# Designing a nanobody against a desulfoferrodoxin domain

The target is a desulfoferrodoxin ferrous iron-binding domain-containing protein from Bacillota.

Target sequence: MFKSKFLVCDDDKNIVEVLSNTGEEIKCGDKPMHELVANSTNAAQEKHVPQVSVEGNTVKVDVGSVAHPMEEAHSITWVHIVTNQGIQRKYLQSNTDPVVEFALCNDEKLQEVYAYCNLHGLWMSKA

Starting nanobody, numbered sequentially along the chain: QVQLQESGGGLVQAGGSLRLSCAASGNISVNTNMGWYRQAPGKEREFVAAILYDGRTSYADSVKGRFTISRDNAKNTVYLQMNSLKPEDTAVYYCASPIYNYWGQGTQVTVSS

Predicted complex (target, then binder):
């Protein structure tokens, strides 16, 4: 199973995904980056935990069971899916619905879905 | 230990104003995404306002046009200016850097009719 790992700078300016790591500390300048831990922020779960449906080869993600705000300063900015074959990530625009779709290849199985709120951090659900 | 310290709460008549302050200490800078939240008795904590690292702001619908979030980097402090206060604004107000899970202890705001 692929494991997705995201790091953020203390000032929220940079976010990175770790594709490989030797175990050494990754830094923003002189300061270490911090791991974004999914579902760890003290905020409304019903607006943040991704709601996922799969029909045929199409994955539809609504964030969340109650639609999240999509203002520029408070929005879901991207959704990231993990499959048995890799990852896909799509960016969402402010002032649109917090909904995105992905297409899977044959024999590709959805495993995890992540959503990122630019204020309330990383959230996830398992397929 | 990181500390966010709210101040400026109190009792105010409906229609009045208060300014809340959130001072950060230690190695913590307010030059990050910061937010104000509130919790009334028996209710869940709710989002009130946010200011992002680049200065963009967002407000809950219930406070838009009445509340203003701002930041003073030189004083390492975030503010919430609350105007036209209503009894339903009565709550404990919390300052936070929510992605890093840093929360203040809260300041009580009570709006009398």
């Amino acid at each position: 199973m692929f494991k997705s790992k995201f790091l953020v700078c203390d000032d929220d300016k940079n976010i990175v995904e770790v594709l490989s790591n030797t175990g050494e500390e990754i830094k923003c300048g002189d300061k270490p980056m911090h791991e974004l831990v999914a579902n760890s922020t003290n905020a409304a779960q019903e607006k943040h935990v991704p709601q996922v449906s799969v029909e045929g080869n199409t994955v539809k993600v609504d964030v969340g069971s109650v639609a999240h705000p999509m203002e520029e300063a408070h929005s879901i900015t991207w959704v990231h899916i993990v499959t048995n074959q890799g990852i896909q990530r799509k960016y969402l625009q402010s002032n649109t619905d917090p909904v995105v779709e992905f297409a899977l290849c044959n024999d590709e199985k959805l495993q995890e879905v992540y959503a990122y709120c630019n204020l309330h951090g990383l959230w996830m659900s398992k397929a | 230990q990181v500390q966010l310290q709210e101040s400026g709460g109190g009792l105010v008549q409906a229609g009045g104003s208060l300014r809340l302050s959130c001072a950060a200490s230690g190695n913590i800078s307010v030059n990050t995404n910061m937010g104000w939240y509130r919790q009334a008795p028996g209710k869940e904590r709710e989002f009130v306002a946010a200011i992002l690292y680049d200065g963009r702001t967002s407000y809950a619908d219930s406070v838009k046009g009445r509340f203003t979030i701002s930041r003073d980097n030189a004083k390492n402090t975030v503010y919430l200016q609350m105007n036209s206060l209503k009894p339903e604004d009565t709550a404990v107000y919390y300052c936070a850097s929510p992605i890093y899970n840093y929360w203040g202890q809260g300041t009580q705001v009570t709006v009398s009719s």

Every structure and outcome here is a computed prediction, and no binding was measured.

## Mutant 1

Q: What does Y53K do in the nanobody's CDR2?

A: The mutant is predicted to bind more weakly than the starting design. Y53 rests against target D12 and K13, whereas lysine touches D11 and D12 and hydrogen-bonds to the D11 backbone. Binder T32 and R56 also lose contacts. A positive charge might seem to suit the aspartates, but no salt bridge forms. Y53 stays.

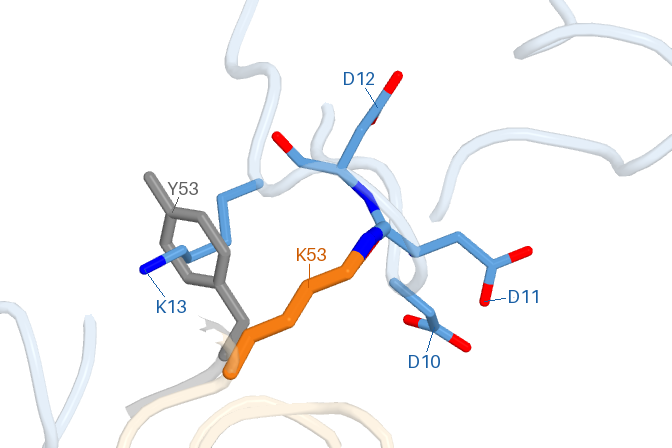
Y53K beside target D10, D11, D12 and K13, with the old side chain gray, the new one orange and target residues blue. These views use one predicted model apiece and draw its polar contacts as dashes; the text follows the consensus of the predictions, so the two can differ.

## Mutant 2

Q: What follows from S58K, also in CDR2?

A: Predicted binding is much weaker. S58 hydrogen-bonds to target E71 and sits against A73, and with lysine the complex cannot be placed reliably. The long side chain may not fit here, despite the acidic neighbor. Serine is retained.

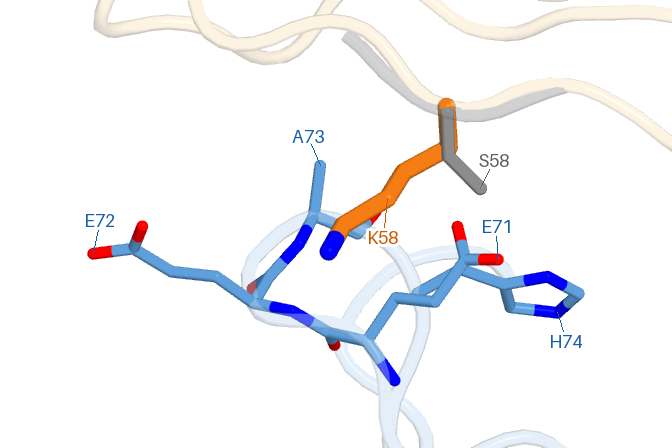
S58K, overlaid on the earlier design's pose, with target E71, E72, A73 and H74.

## Mutant 3

Q: How does the CDR2 substitution Y53W fare?

A: It is predicted to bind about as tightly as the starting design. Tryptophan covers target D12 and K13 just as tyrosine does, suggesting that either aromatic face serves. The starting sequence remains the working design.

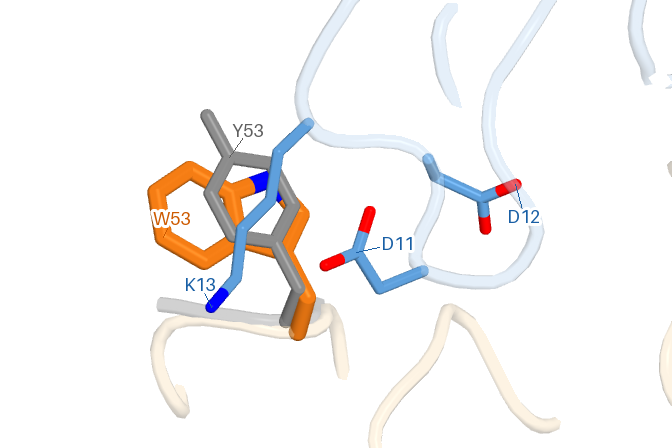
Y53W with target D11, D12 and K13.

## Mutant 4

Q: What happens when L52Q in CDR2 joins P98L and Y100V in CDR3?

A: This mutant is predicted to bind far more weakly. In the working design, L52 touches target A73, and P98 lies against L119 and H120. Y100 contacts target V8, D10 and H34 and hydrogen-bonds to the C9 and D10 backbone. The mutant gives no trustworthy arrangement, so the cost cannot be traced to one substitution, and none is kept.

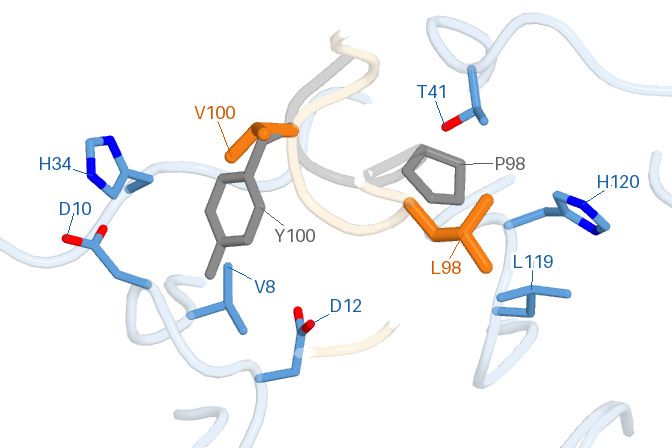
Y100V and P98L, overlaid on the earlier design's pose, with target V8, D10, H34, L119 and H120.

## Mutant 5

Q: What is the effect of Y59L in CDR2?

A: Predicted binding is essentially unchanged. Y59 only grazes target E71, and leucine makes no consistent contact, so this position seems peripheral. Tyrosine stays.

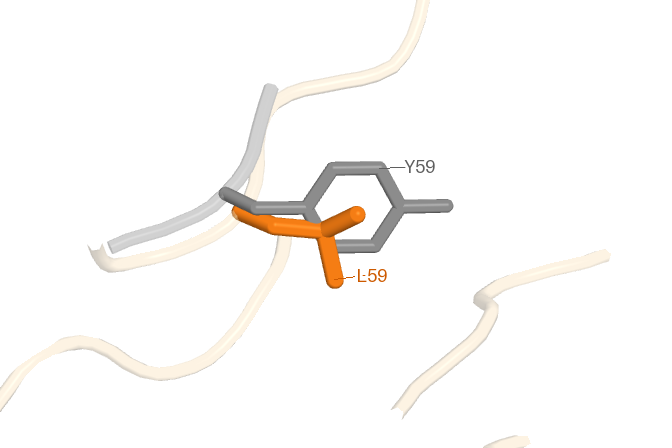
Y59L, with no target residue near enough to draw.

## Mutant 6

Q: What does T32R do in CDR1?

A: The mutant is predicted to bind more tightly. T32 hydrogen-bonds to target D12 and the D10 backbone and touches D11. Arginine gives up the D12 bond, keeps the others, and lies along D10, forming a salt bridge with it. A long, positive side chain plausibly suits this run of aspartates. T32R enters the working design.

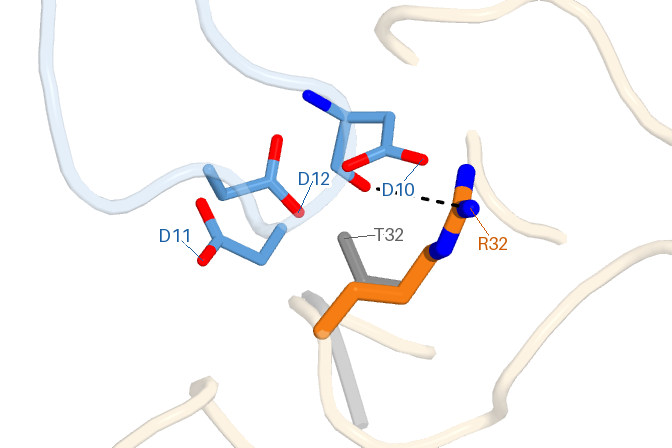
T32R with target D10, D11 and D12.

## Mutant 7

Q: How does N33F in CDR1 fare with L52I and Y53P in CDR2?

A: Together they are predicted to weaken binding greatly. N33 hydrogen-bonds through its backbone to target D12 and also bonds to the N118 backbone, while phenylalanine merely leans on N118 and L119. Isoleucine at 52 keeps target A73 but loses L119, and proline at 53 keeps K13 but loses D12. Binder R56 also drops its bond to the target's E72 backbone. The lost hydrogen bonds are a plausible cause, though no substitution is isolated. The working design stands.

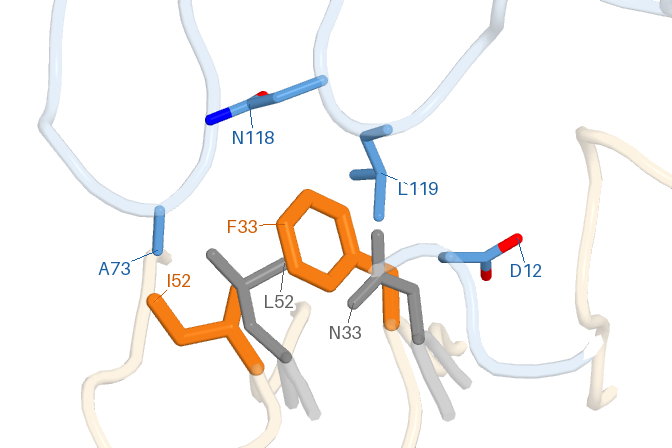
N33F and L52I with target D12, A73, N118 and L119.

## Mutant 8

Q: What comes of R32M, R56K and P98S, one in each CDR?

A: Much weaker binding is predicted, and the set is dropped. In the working design, R32 forms the salt bridge to target D10, R56 bonds to the E72 backbone and P98 touches H120. Uncharged methionine cannot make that bridge, but without a dependable model of the complex, its share of the loss is unknown.

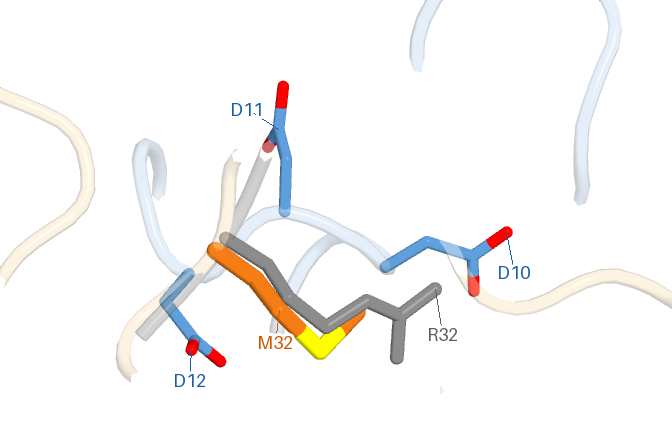
R32M with target D10, D11 and D12.

## Mutant 9

Q: What does Y59L do now that R32 is present?

A: The mutant is again predicted to bind about as well as the working design. Both tyrosine and leucine only brush target E71, consistent with a position at the rim of the interface. Y59 remains.

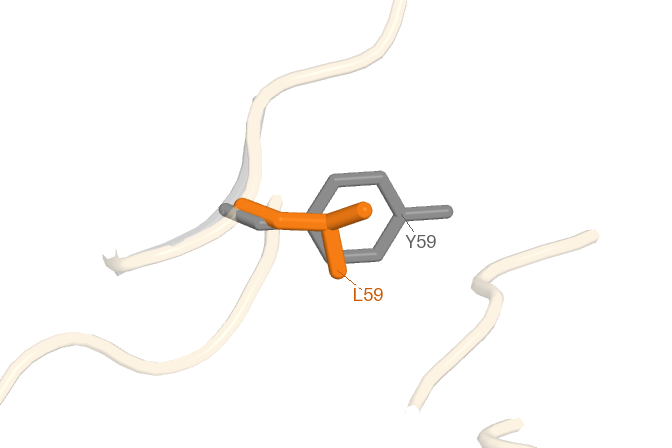
Y59L, shown without target residues because none is close enough.

## Mutant 10

Q: What happens with T57L and S58T in CDR2 plus I99M in CDR3?

A: The combination is predicted to bind more tightly. Position 57 hardly reaches target A73 before or after. T58 preserves serine's E71 hydrogen bond and A73 contact and adds target H74. M99 keeps target L119 and G121 and exchanges H120 for L36 and Y116, while binder N33 gains contact with L119.

Threonine's extra methyl and methionine's flexible reach may both improve the fit, but neither is tested alone. All three substitutions join the working design.

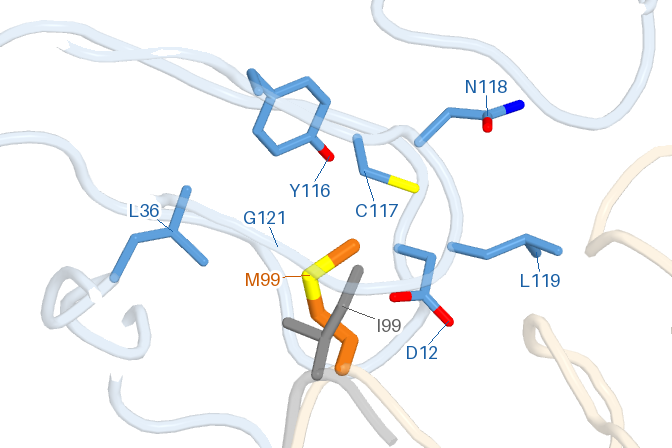
I99M with target D12, L36, Y116, L119 and G121.

## Mutant 11

Q: What is the result of L52W and L57Y in CDR2 with Y100K in CDR3?

A: The mutant is predicted to bind much more weakly. W52 hydrogen-bonds to the target's A73 backbone and trades L119 for N118, while Y57 stays marginal. K100 leaves target V8 but gains a D10 backbone bond and a D12 salt bridge. Binder M99 and N101 gain contacts too.

Against this, binder N33 and R56 lose their bonds to the target's N118 and E72 backbone, and T58 loses H74. Added bulk in CDR2 may disturb its neighbors, although this mutant alone cannot show that. The set is not adopted.

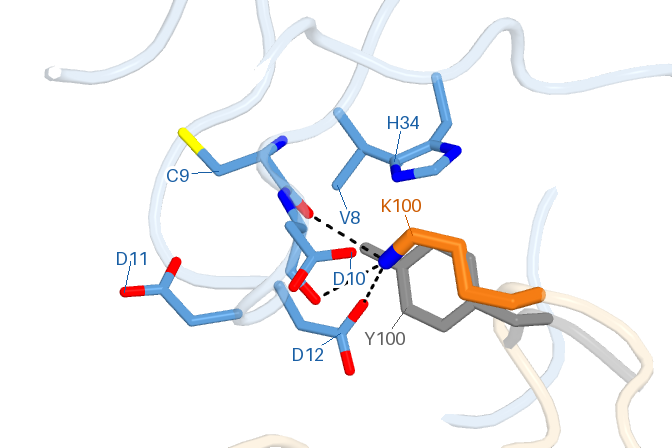
Y100K with target V8, C9, D10, D12 and H34.

## Mutant 12

Q: How does R56S in CDR2 fare with M99I and Y100L in CDR3?

A: Predicted binding holds about level. S56 loses arginine's bond to the target's E72 backbone. I99 touches target D12 instead of methionine's largely hydrophobic patch, and L100 keeps V8 and H34 but loses C9 and D10. Binder N33 and L52 leave target L119, but P98 reaches it, and new hydrogen bonds link binder P98 to target T41 and binder N101 to target S40. Gains may offset losses. The working design is unchanged.

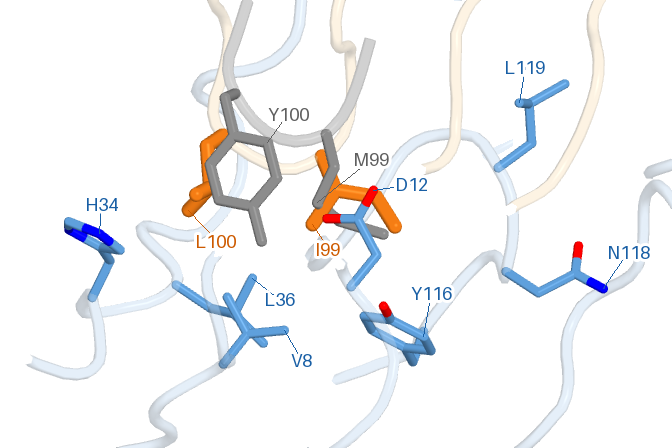
M99I and Y100L with target V8, D12, H34, L36, Y116 and L119.

## Mutant 13

Q: What does P98E do in CDR3?

A: It is predicted to weaken binding sharply. P98 sits against target H120, and the glutamate mutant has no reliably modelled binding mode. The substitution removes a ring that restrains the loop and brings negative charge toward the target's D10–D12 stretch, and either could be costly. Proline stays.

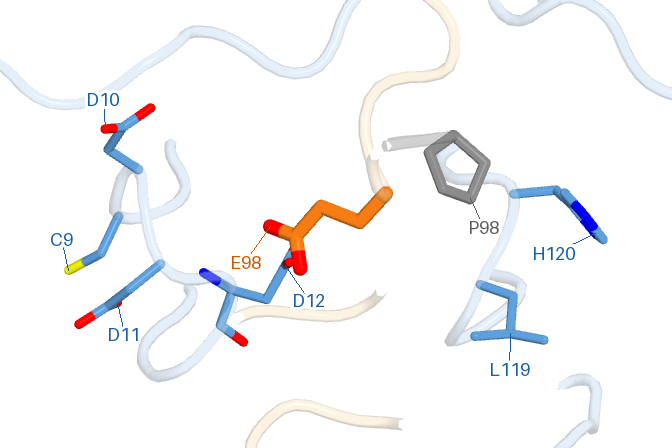
P98E, overlaid on the earlier design's pose, with target D10, D11, D12, L119 and H120.

## Mutant 14

Q: What follows from R56F in CDR2?

A: This mutant is predicted to bind far more weakly. Phenylalanine lies against target E72 without arginine's backbone hydrogen bond, and binder N33 and L52 lose contact with target L119. Mutant 12 lacks the same contacts with little net change, so their loss is an incomplete explanation. A rigid, nonpolar ring may sit poorly beside the glutamate. R56 is kept.

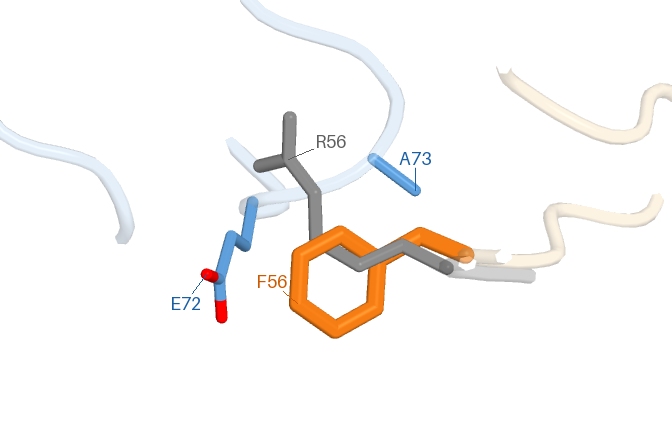
R56F with target E72 and A73.

## Mutant 15

Q: What happens when CDR2 takes L52K, R56Y and L57M together?

A: Predicted binding falls steeply, and the placement of the nanobody becomes uncertain. Lysine puts a charge where L52 meets the nonpolar target residues A73 and L119. Tyrosine again brings a ring to the position beside target E72, while 57 has little contact to lose. The first two are plausible culprits, but their effects cannot be separated. None is carried forward.

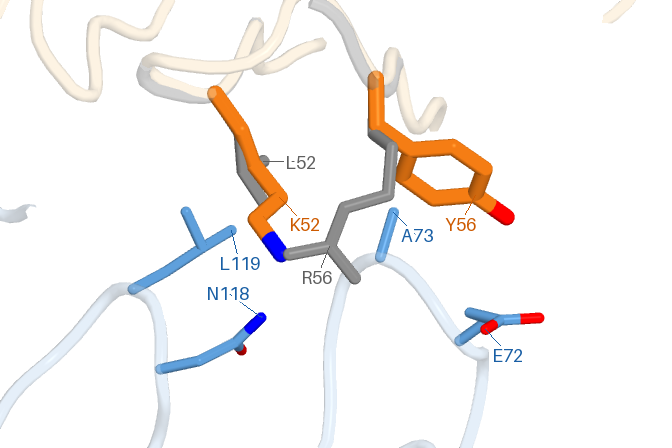
R56Y and L52K, overlaid on the earlier design's pose, with target E72, A73, N118 and L119.

## Mutant 16

Q: How does R32Y in CDR1 fare with R56G and L57R in CDR2?

A: The prediction is for much weaker binding. Y32 still touches target D10 and D11 but lacks arginine's salt bridge and backbone hydrogen bond. G56 loses the bond to target E72, and R57 only skims A73. Binder N33 also lets go of target D12, and L52 of L119. A looser CDR1 grip on the aspartates fits mutant 6, though the CDR2 substitutions may contribute. The working design is retained.

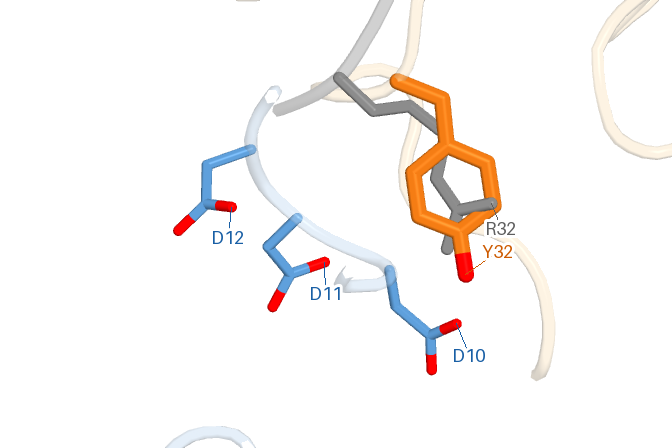
R32Y with target D10, D11 and D12.

## Mutant 17

Q: What does Y100K in CDR3 do alone?

A: The mutant is predicted to bind more tightly. Lysine gives up tyrosine's contact with target V8, keeps D10, H34 and the C9 backbone bond, and adds a D10 backbone bond and a D12 salt bridge. Binder M99 gains target D12 and binder N101 bonds to the target's S40 backbone, although binder L52 loses L119.

The acidic loop appears to welcome another positive charge. K100 makes the same contacts in mutant 11, which points to L52W, L57Y or both as the problem there. Y100K enters the working design.

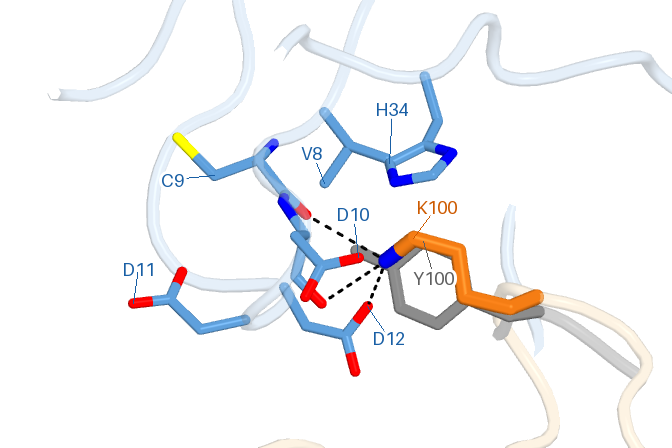
Y100K with target V8, C9, D10, D12 and H34.

## Mutant 18

Q: What comes of L52V, R56K and L57S in CDR2?

A: The trio is predicted to bind more weakly. V52 still touches target A73, and S57 stays at the margin. K56 exchanges the bond to the target's E72 backbone for a salt bridge with that residue. These contacts do not explain the decline, and show that a new salt bridge guarantees no gain. The substitutions are set aside.

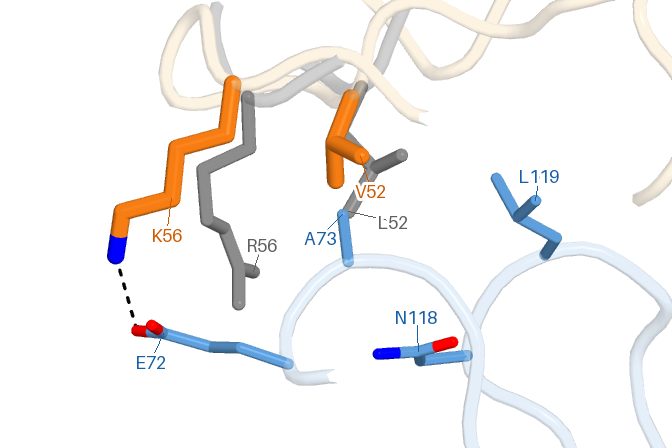
R56K and L52V with target E72, A73, N118 and L119.

## Mutant 19

Q: What is the effect of R56G alone in CDR2?

A: Predicted binding is about the same. Glycine loses the bond to the target's E72 backbone and scarcely meets A73. Binder P98 also loses target H120, and binder N101 its S40 bond. Arginine therefore seems dispensable, suggesting that R56F suffers from the ring it adds. The working design keeps R56.

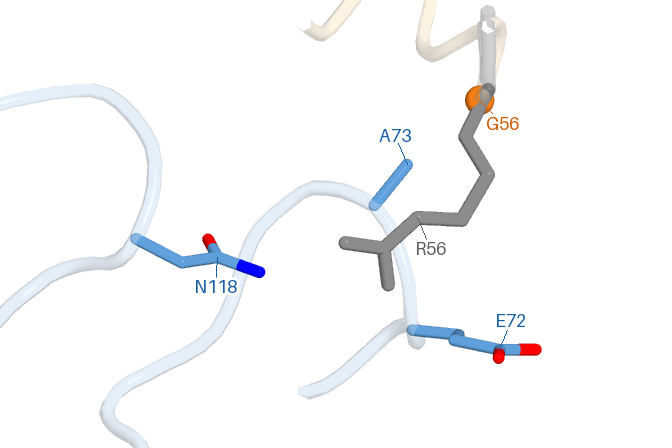
R56G with target E72, A73 and N118.

## What this target wants from a binder

The best design overall is mutant 17, carrying T32R, T57L, S58T, I99M and Y100K. It is predicted to bind much more tightly than the starting nanobody, with moderate confidence in the modelled interface.

Final sequence: QVQLQESGGGLVQAGGSLRLSCAASGNISVNRNMGWYRQAPGKEREFVAAILYDGRLTYADSVKGRFTISRDNAKNTVYLQMNSLKPEDTAVYYCASPMKNYWGQGTQVTVSS

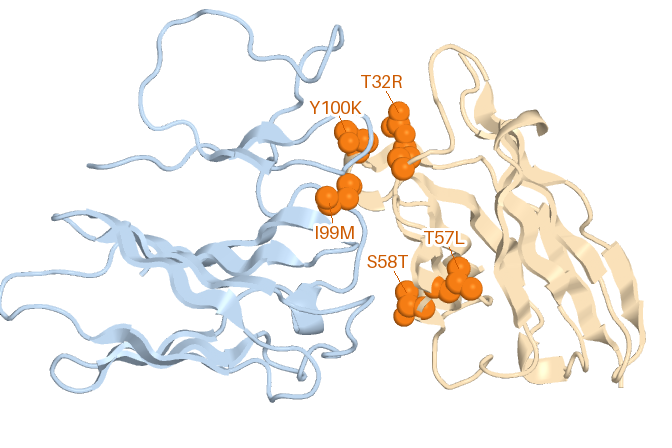
The final complex, with the target pale blue, the binder pale orange and side chains that differ from the start as orange spheres.

The predictions most clearly favor long, positive side chains at binder positions 32 and 100, where R32 pairs with target D10 and K100 with D12. Each helps as a single substitution. Nearby, they favor an aromatic residue at 53, against target K13. N33 links target D12 and N118 by hydrogen bonds, though it is never varied alone.

Around target L119 and H120, the favored surface is largely nonpolar, formed by binder F47, A50, P98 and M99, with Y37 hydrogen-bonding to H120. Binder N101 and W103 meet the target's S40–N42 stretch. Of these, only 98 and 99 are varied. At the target's E71–H74 loop, the predictions favor a small hydroxyl side chain at 58 and leucine at 52, although 52 changes only in combinations. Binder 57 and 59 make little contact, and 56 tolerates glycine.

The predictions argue against lysine at 53 or 58, phenylalanine at 56 and glutamate at 98. Positive charge is favored where it fits and reaches a partner, and an acidic neighbor alone is not enough.